Minibinder mutants against a Roseobacteraceae Tat signal domain protein

The target was a Tat pathway signal sequence domain protein from Roseobacteraceae, possibly a single domain of it. Its site lay across several strands and neighbouring loops, and the binder was an 81-residue minibinder.

Target sequence: MKRRHILATAAYLCAASAAHGAEFELSLGEIGLREYYCTAQMTLANRGERPALEVSGHFLLYVGDTQVGRSKGTWFMNLAPGESVTAVFETPNAPCTEVERYAFVVGACRLDGPGFAPVADCAARITGVGPVEVVPDP

Starting binder: GDSELAQRLYVYIRDEYMASGTPMTPEEFLDLVRRFKAENPALSKDDALLAFEYFAEAAGGYFDDEEEARIEAEIRRELDQ

In silico complex, binder last:
């Protein structure tokens, strides 16, 4: 058994499985603790075949079923197929170490097509990973 | 309404917001509209209102109801062409 090749294959299979049902993946990175606020890194990965000019929205922060915070608007821009973009946001007065879920509420999703109107079904195109979830489109 | 000026104004405001790293107030939003209008005299009231709609949608309702009403009222008053 060639360990190096098998590990690489297994890693790619896991990544492919995670991207199979979604055009985009949204994942939590580092959390920064400050005296009066938290910072959180969020990474949007383009697993699709089209560029994304703009994917935007905001995050709701939860402990259990209680919303404990809300971010300002967050923009992920100019995301080519296979690329990822990381945004950092702050949540004043949020209990950083207690946050269990980050719910992304999509604002806009502008792909490489003509026109400026957001793409419908944008939330359905994004899969949240781990503690990140995406609020369904209305 | 798919106005090029509305789209350019939205992009101008978005990019200034991203570069500043600070929350945007209604006054700052209106100042950006005024600066853009100074360099783009053809900007209409309807273009500015559409750009505001684009920004609010992209940010998921950035301003509260009172702030939105103020921004809309000021745009209507200042850019009435």
């Amino acid at each position: 058994m060639k360990r190096r090749h098998i590990l690489a294959t297994a890693a790619y299979l896991c990544a492919a499985s995670a991207a199979h049902g979604a055009e985009f993946e949204l994942s939590l990175g580092e959390i920064g603790l400050r005296e009066y606020y938290c910072t959180a890194q969020m990474t949007l990965a383009n697993r699709g075949e089209r560029p994304a000019l703009e994917v935007s929205g905001h995050f709701l922060l939860y402990v259990g079923d209680t919303q404990v915070g809300r971010s300002k608007g967050t923009w992920f821009m100019n995301l080519a197929p296979g690329e990822s973009v990381t945004a950092v946001f702050e949540t004043p007065n949020a209990p950083c170490t207690e946050v269990e879920r980050y719910a992304f509420v999509v604002g806009a999703c502008r792909l490489d097509g003509p026109g400026f109107a957001p793409v419908a079904d944008c939330a359905a195109r994004i899969t949240g990973v781990g503690p990140v979830e995406v609020v369904p489109d209305p | 309404g798919d106005s090029e000026l509305a789209q350019r104004l939205y992009v101008y405001i978005r990019d200034e917001y991203m570069a500043s790293g600070t929350p945007m107030t209604p006054e700052e939003f209106l100042d950006l509209v005024r600066r853009f209008k100074a360099e783009n005299p053809a900007l209409s009231k309807d273009d500015a209102l559409l750009a505001f709609e684009y920004f609010a949608e992209a940010a998921g309702g950035y301003f509260d109801d009172e702030e939105e009403a103020r921004i809309e009222a000021e745009i209507r008053r200042e850019l009435d062409q």

The target's strands contributed E54, S56, G57, H58, R70, W75, M77, E90, G107, A108 and R110 to the site, and its loops added K72, G73, F116 and P118. All structures and binding effects here came from computation, with nothing measured. Each mutant carried one binder mutation and was compared with the parent, the best design up to that point.

The R14→Q mutant was predicted to bind far less tightly than the parent. In helix 1, R14 had formed a salt bridge with target E54 and lain against W75 and M77. The mutant had no reliable pose, but glutamine presumably lacked the charge and reach for that dual role.

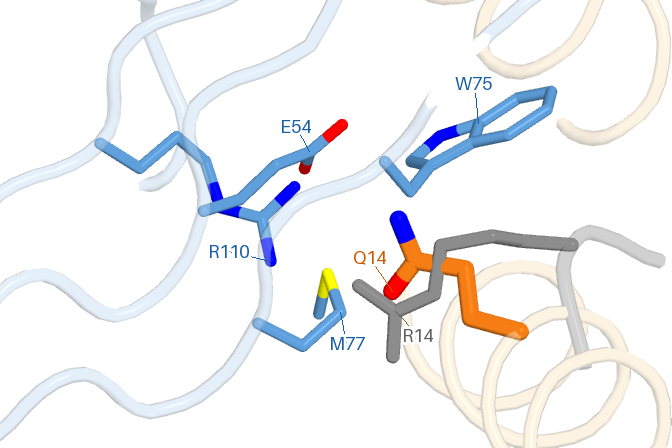
R14→Q with target E54, W75, M77 and R110, showing the old side chain in gray, the new one in orange and target residues in blue. Dashes in these pictures mark polar contacts in a single prediction; the text goes by what most predictions agree on, which may be fewer bonds.

F55→W probably made no difference to binding. Either ring at this helix 3 position rested against target W75, so the larger one brought no new partner.

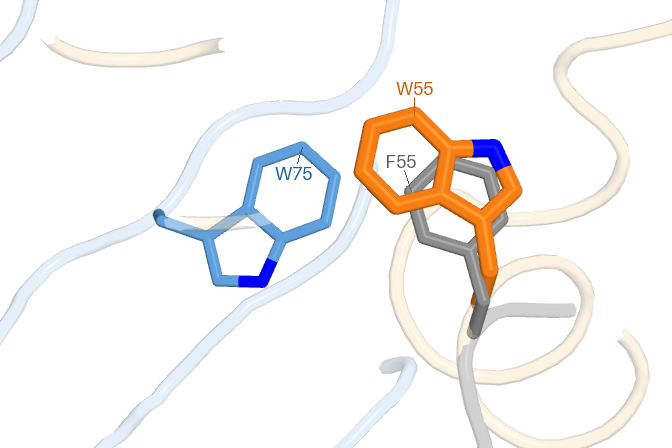
F55→W beside target W75.

G61→Y was predicted to leave the interaction with the target essentially alone. The loop glycine had only grazed target R70. The mutant hydrogen-bonded to it through the backbone, with no evident benefit.

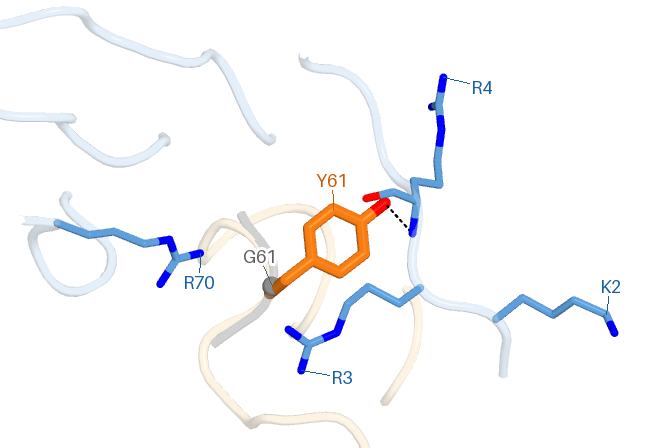
G61→Y with target K2, R3, R4 and R70, the old binder overlaid on the new pose.

In silico, the G60→P mutant's affinity improved over the parent, and it became the new parent. Proline kept this loop position's backbone hydrogen bond to target R70 and added contact with G107. Binder E57 gained a salt bridge to target R110, while binder A58 lost a backbone hydrogen bond to target G57. The ring may have helped by filling space and stiffening the loop.

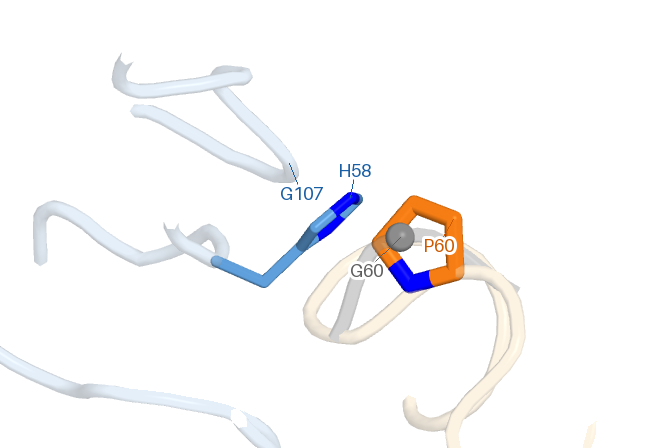
G60→P with target H58 and G107.

Against the parent, Y10→W likely lost heavily on binding. The helix 1 tyrosine had hydrogen-bonded to target E54 and W75 and pressed against E54 and F116. No dependable pose emerged with tryptophan, which is bulkier and lacks the hydroxyl that probably made those bonds.

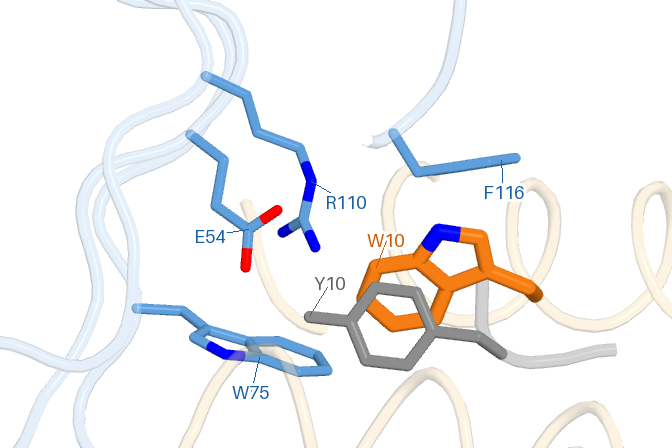
Y10→W with target E54, W75, R110 and F116.

The G61→D mutant was modelled as binding about as tightly as the parent. Like glycine, aspartate only brushed target R70, forming no salt bridge despite the opposite charges.

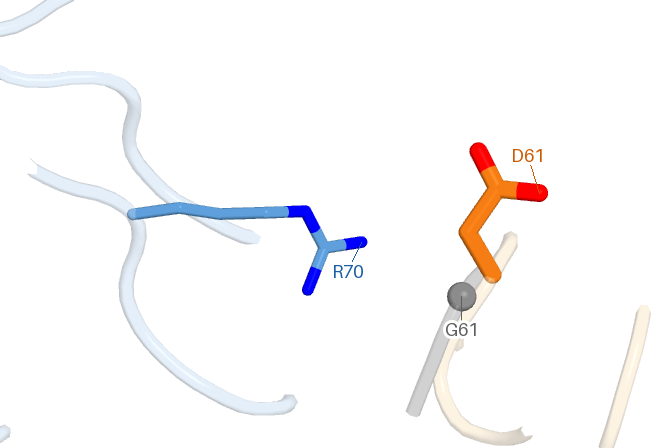
G61→D near target R70.

Y10→A probably impaired binding severely, and the mutant could not be placed with confidence. Alanine removed both the ring that met target F116 and the hydroxyl available to E54 and W75. Together with the tryptophan result, this suggested a need for tyrosine's particular shape and chemistry.

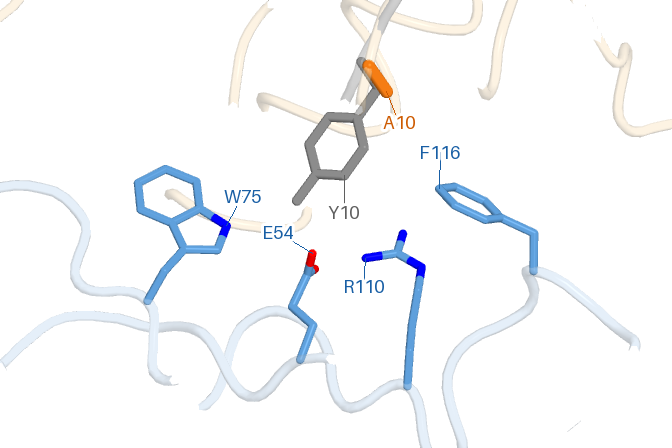
Y10→A overlaid on the parent's pose, with target E54, W75, R110 and F116.

F55→Y weakened the predicted interaction with the target. Tyrosine still leaned on target W75, so the contacts did not explain the loss. Since tryptophan had been tolerated, the hydroxyl's polarity or placement was a likelier cause than bulk.

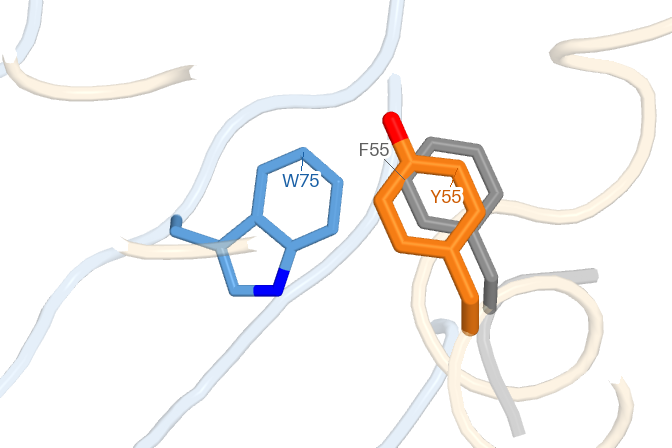
F55→Y beside target W75.

The A58→Q mutant's computed affinity declined sharply relative to the parent. In helix 3, alanine had sat against target W75, with its backbone hydrogen-bonded to S56. Glutamine gave no trustworthy pose, perhaps because a long polar side chain was hard to accommodate so close to the target's strands.

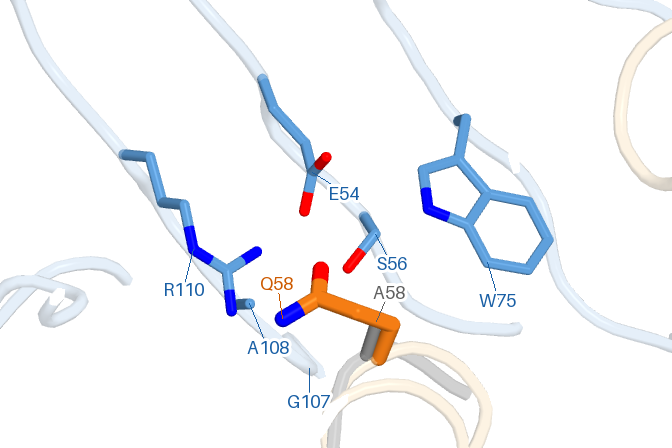
A58→Q overlaid on the parent's pose, with target E54, S56, W75, G107, A108 and R110.

Against the parent, Q7→D likely lost on binding by a wide margin. Both residues touched target F116 from helix 1, so the contacts offered no explanation. A short, negatively charged side chain may have been a poor neighbour for that ring.

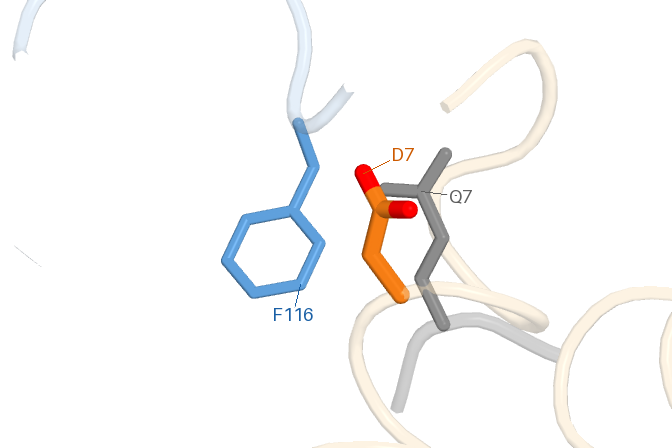
Q7→D beside target F116.

The Y17→S mutant was predicted to bind more tightly than the parent and replaced it. The helix 1 tyrosine had hydrogen-bonded to the backbone of target G73 and rested on W75, whereas serine hardly reached W75. Lost contacts could not account for a gain, though removing the large ring may have relieved crowding.

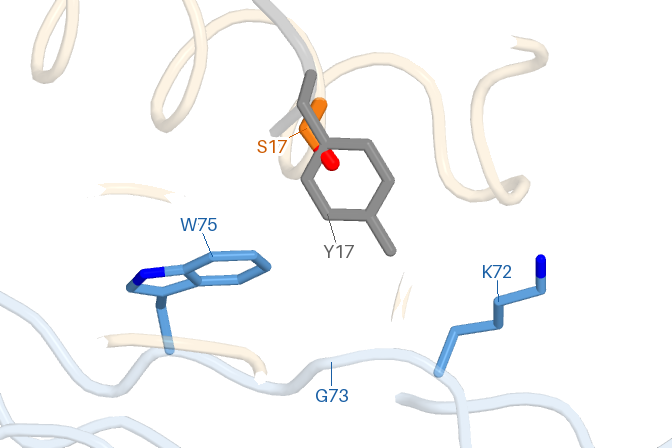
Y17→S with target K72, G73 and W75.

R14→M probably impaired binding. Methionine preserved the contacts with target W75 and M77 but gave up the salt bridge to E54. Its loss was milder than glutamine's earlier one, suggesting that both nonpolar contact and positive charge contributed here.

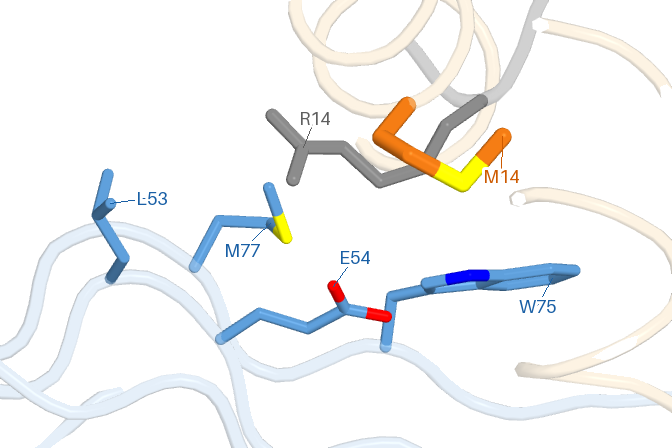
R14→M with target L53, E54, W75 and M77.

T22→S left the modelled interaction much as it was. Both loop residues only skimmed target E90, so threonine's methyl group apparently contributed little.

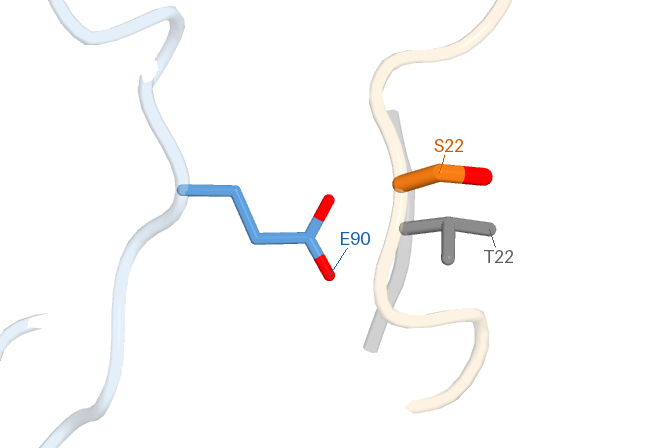
T22→S near target E90.

In silico, the Y54→L mutant's affinity was on par with the parent. Leucine maintained this helix 3 position's contact with target F116, suggesting that a nonpolar surface sufficed without an aromatic ring.

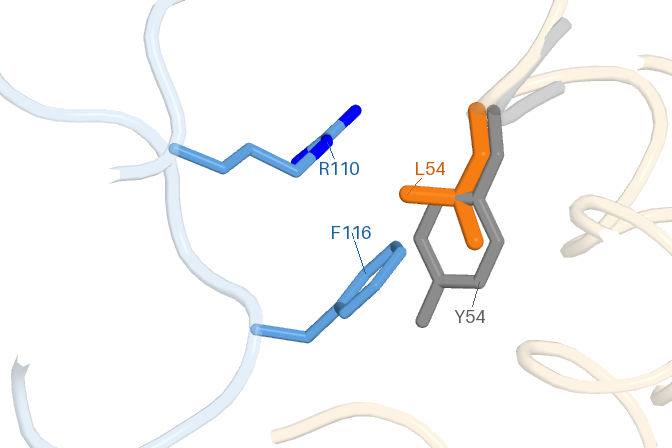
Y54→L with target R110 and F116.

Against the parent, Y62→E likely won on binding, and it was carried forward. The loop tyrosine had lain along target K72 and G73, with a backbone hydrogen bond to K72. Glutamate instead hydrogen-bonded to the backbone of G73. Binder S17 gained side-chain and backbone hydrogen bonds to K72 and closer contact with W75, while binder E57 lost contact with P118. Removing the ring may have let S17 settle against the target.

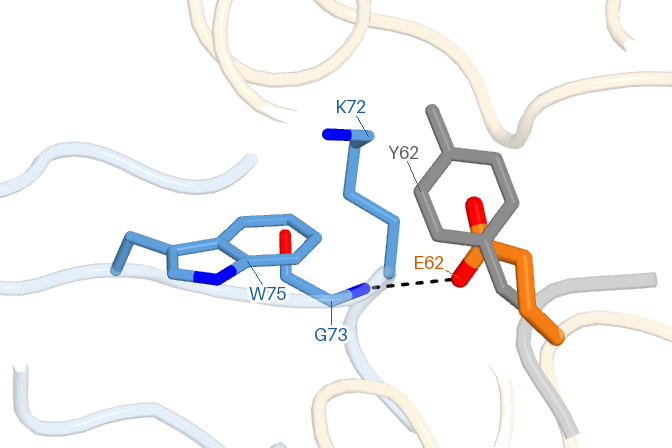
Y62→E with target K72, G73 and W75.

The Y54→R mutant was expected to bind far less tightly than the parent. Arginine still met target F116 and also reached A117 and P118, but it brought a positive charge close to R110. Binder Y10 gained a hydrogen bond to R110, while binder P23 lost contact with K72 and binder E62 lost its bond to G73. Since neutral leucine had been tolerated, charge repulsion was the likely cause.

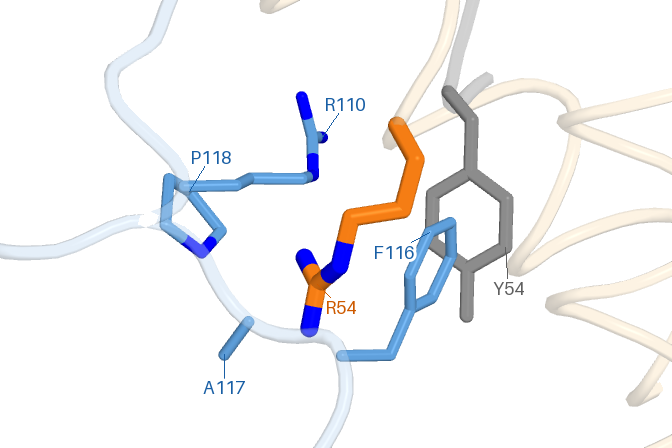
Y54→R with target R110, F116, A117 and P118.

Q7→K probably made no difference to binding. Lysine kept the contact with target F116, and binder E57 regained contact with P118. Unlike aspartate, both lysine and glutamine offer several methylene groups and no negative charge, either of which might explain the contrast.

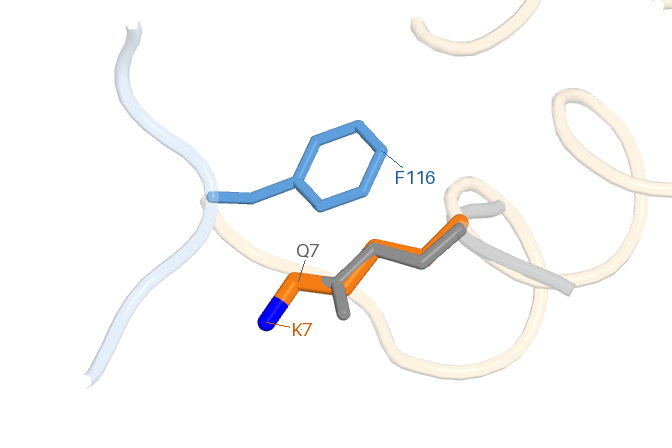
Q7→K beside target F116.

A58→Y weakened the computed interaction with the target. Tyrosine retained the backbone hydrogen bond to target S56 and the contact with W75, and also pressed against E54, S56 and A108. Binder R14 gained contact with E54 but came close to the like-charged R110, which may have outweighed the additions. Size alone did not explain this position, as the smaller glutamine had cost more.

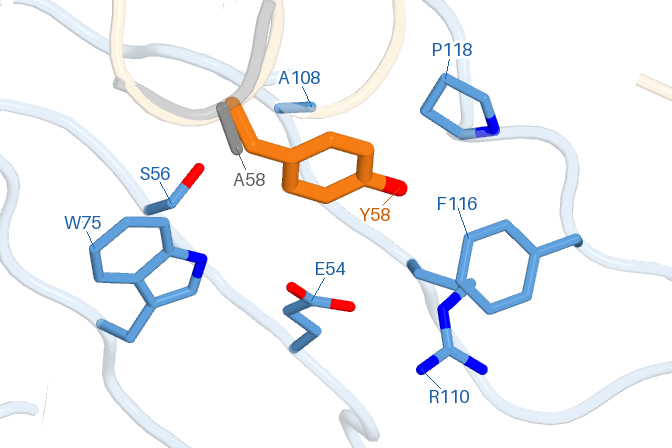
A58→Y with target E54, S56, W75, A108, R110, F116 and P118.

The E57→Q mutant's predicted affinity was on par with the parent. By this stage, the helix 3 glutamate made only glancing contact with target G107, A108, R110 and P118. Glutamine lost the touch with R110, suggesting that the salt bridge seen earlier was not essential.

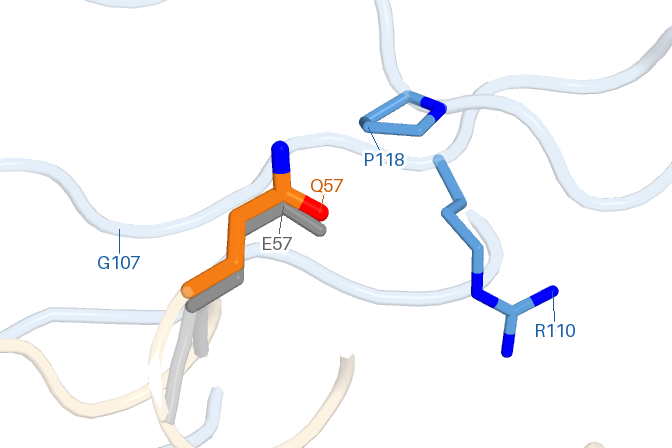
E57→Q with target G107, R110 and P118.

The best design overall combined G60→P, Y17→S and Y62→E. It was predicted to bind far better than the starting binder, with a confidently modelled interface.

Final binder: GDSELAQRLYVYIRDESMASGTPMTPEEFLDLVRRFKAENPALSKDDALLAFEYFAEAAPGEFDDEEEARIEAEIRRELDQ

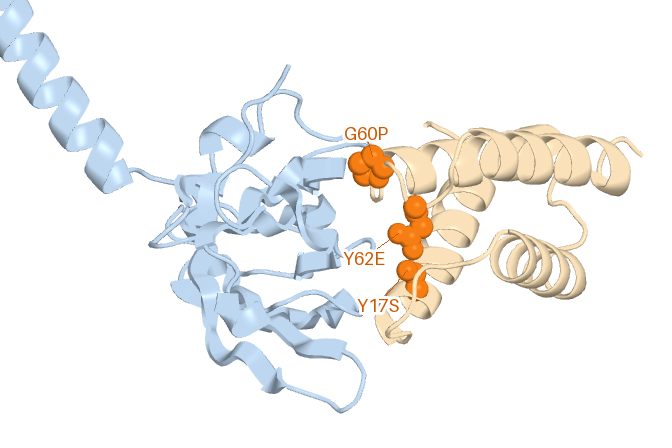
The final complex, with the target in pale blue, the binder in pale orange and the side chains that differ from the start as orange spheres.

The predictions favored a binder gathered around target W75 and E54. Binder Y10 supplied a ring and hydrogen bonds to both, while R14 paired its charge with E54 and lay across W75 and M77. Neither tolerated the replacements tried. Near W75, position 55 suited phenylalanine or tryptophan, and position 58 did best as alanine. Binder M18 and A59 also touched W75 but were never varied. Against target F116, the models accepted tyrosine or leucine at 54 and glutamine or lysine at 7.

Along the target's K72 and G73 loop, the predictions preferred smaller polar residues to tyrosines, with serine at 17 and glutamate at 62. Proline at 60 was favored beside target R70 and G107, while binder positions 22, 57 and 61 were indifferent to the mutations tried. The models argued against aspartate at 7, tyrosine at 55, glutamine or tyrosine at 58, and bringing positive charge close to target R110.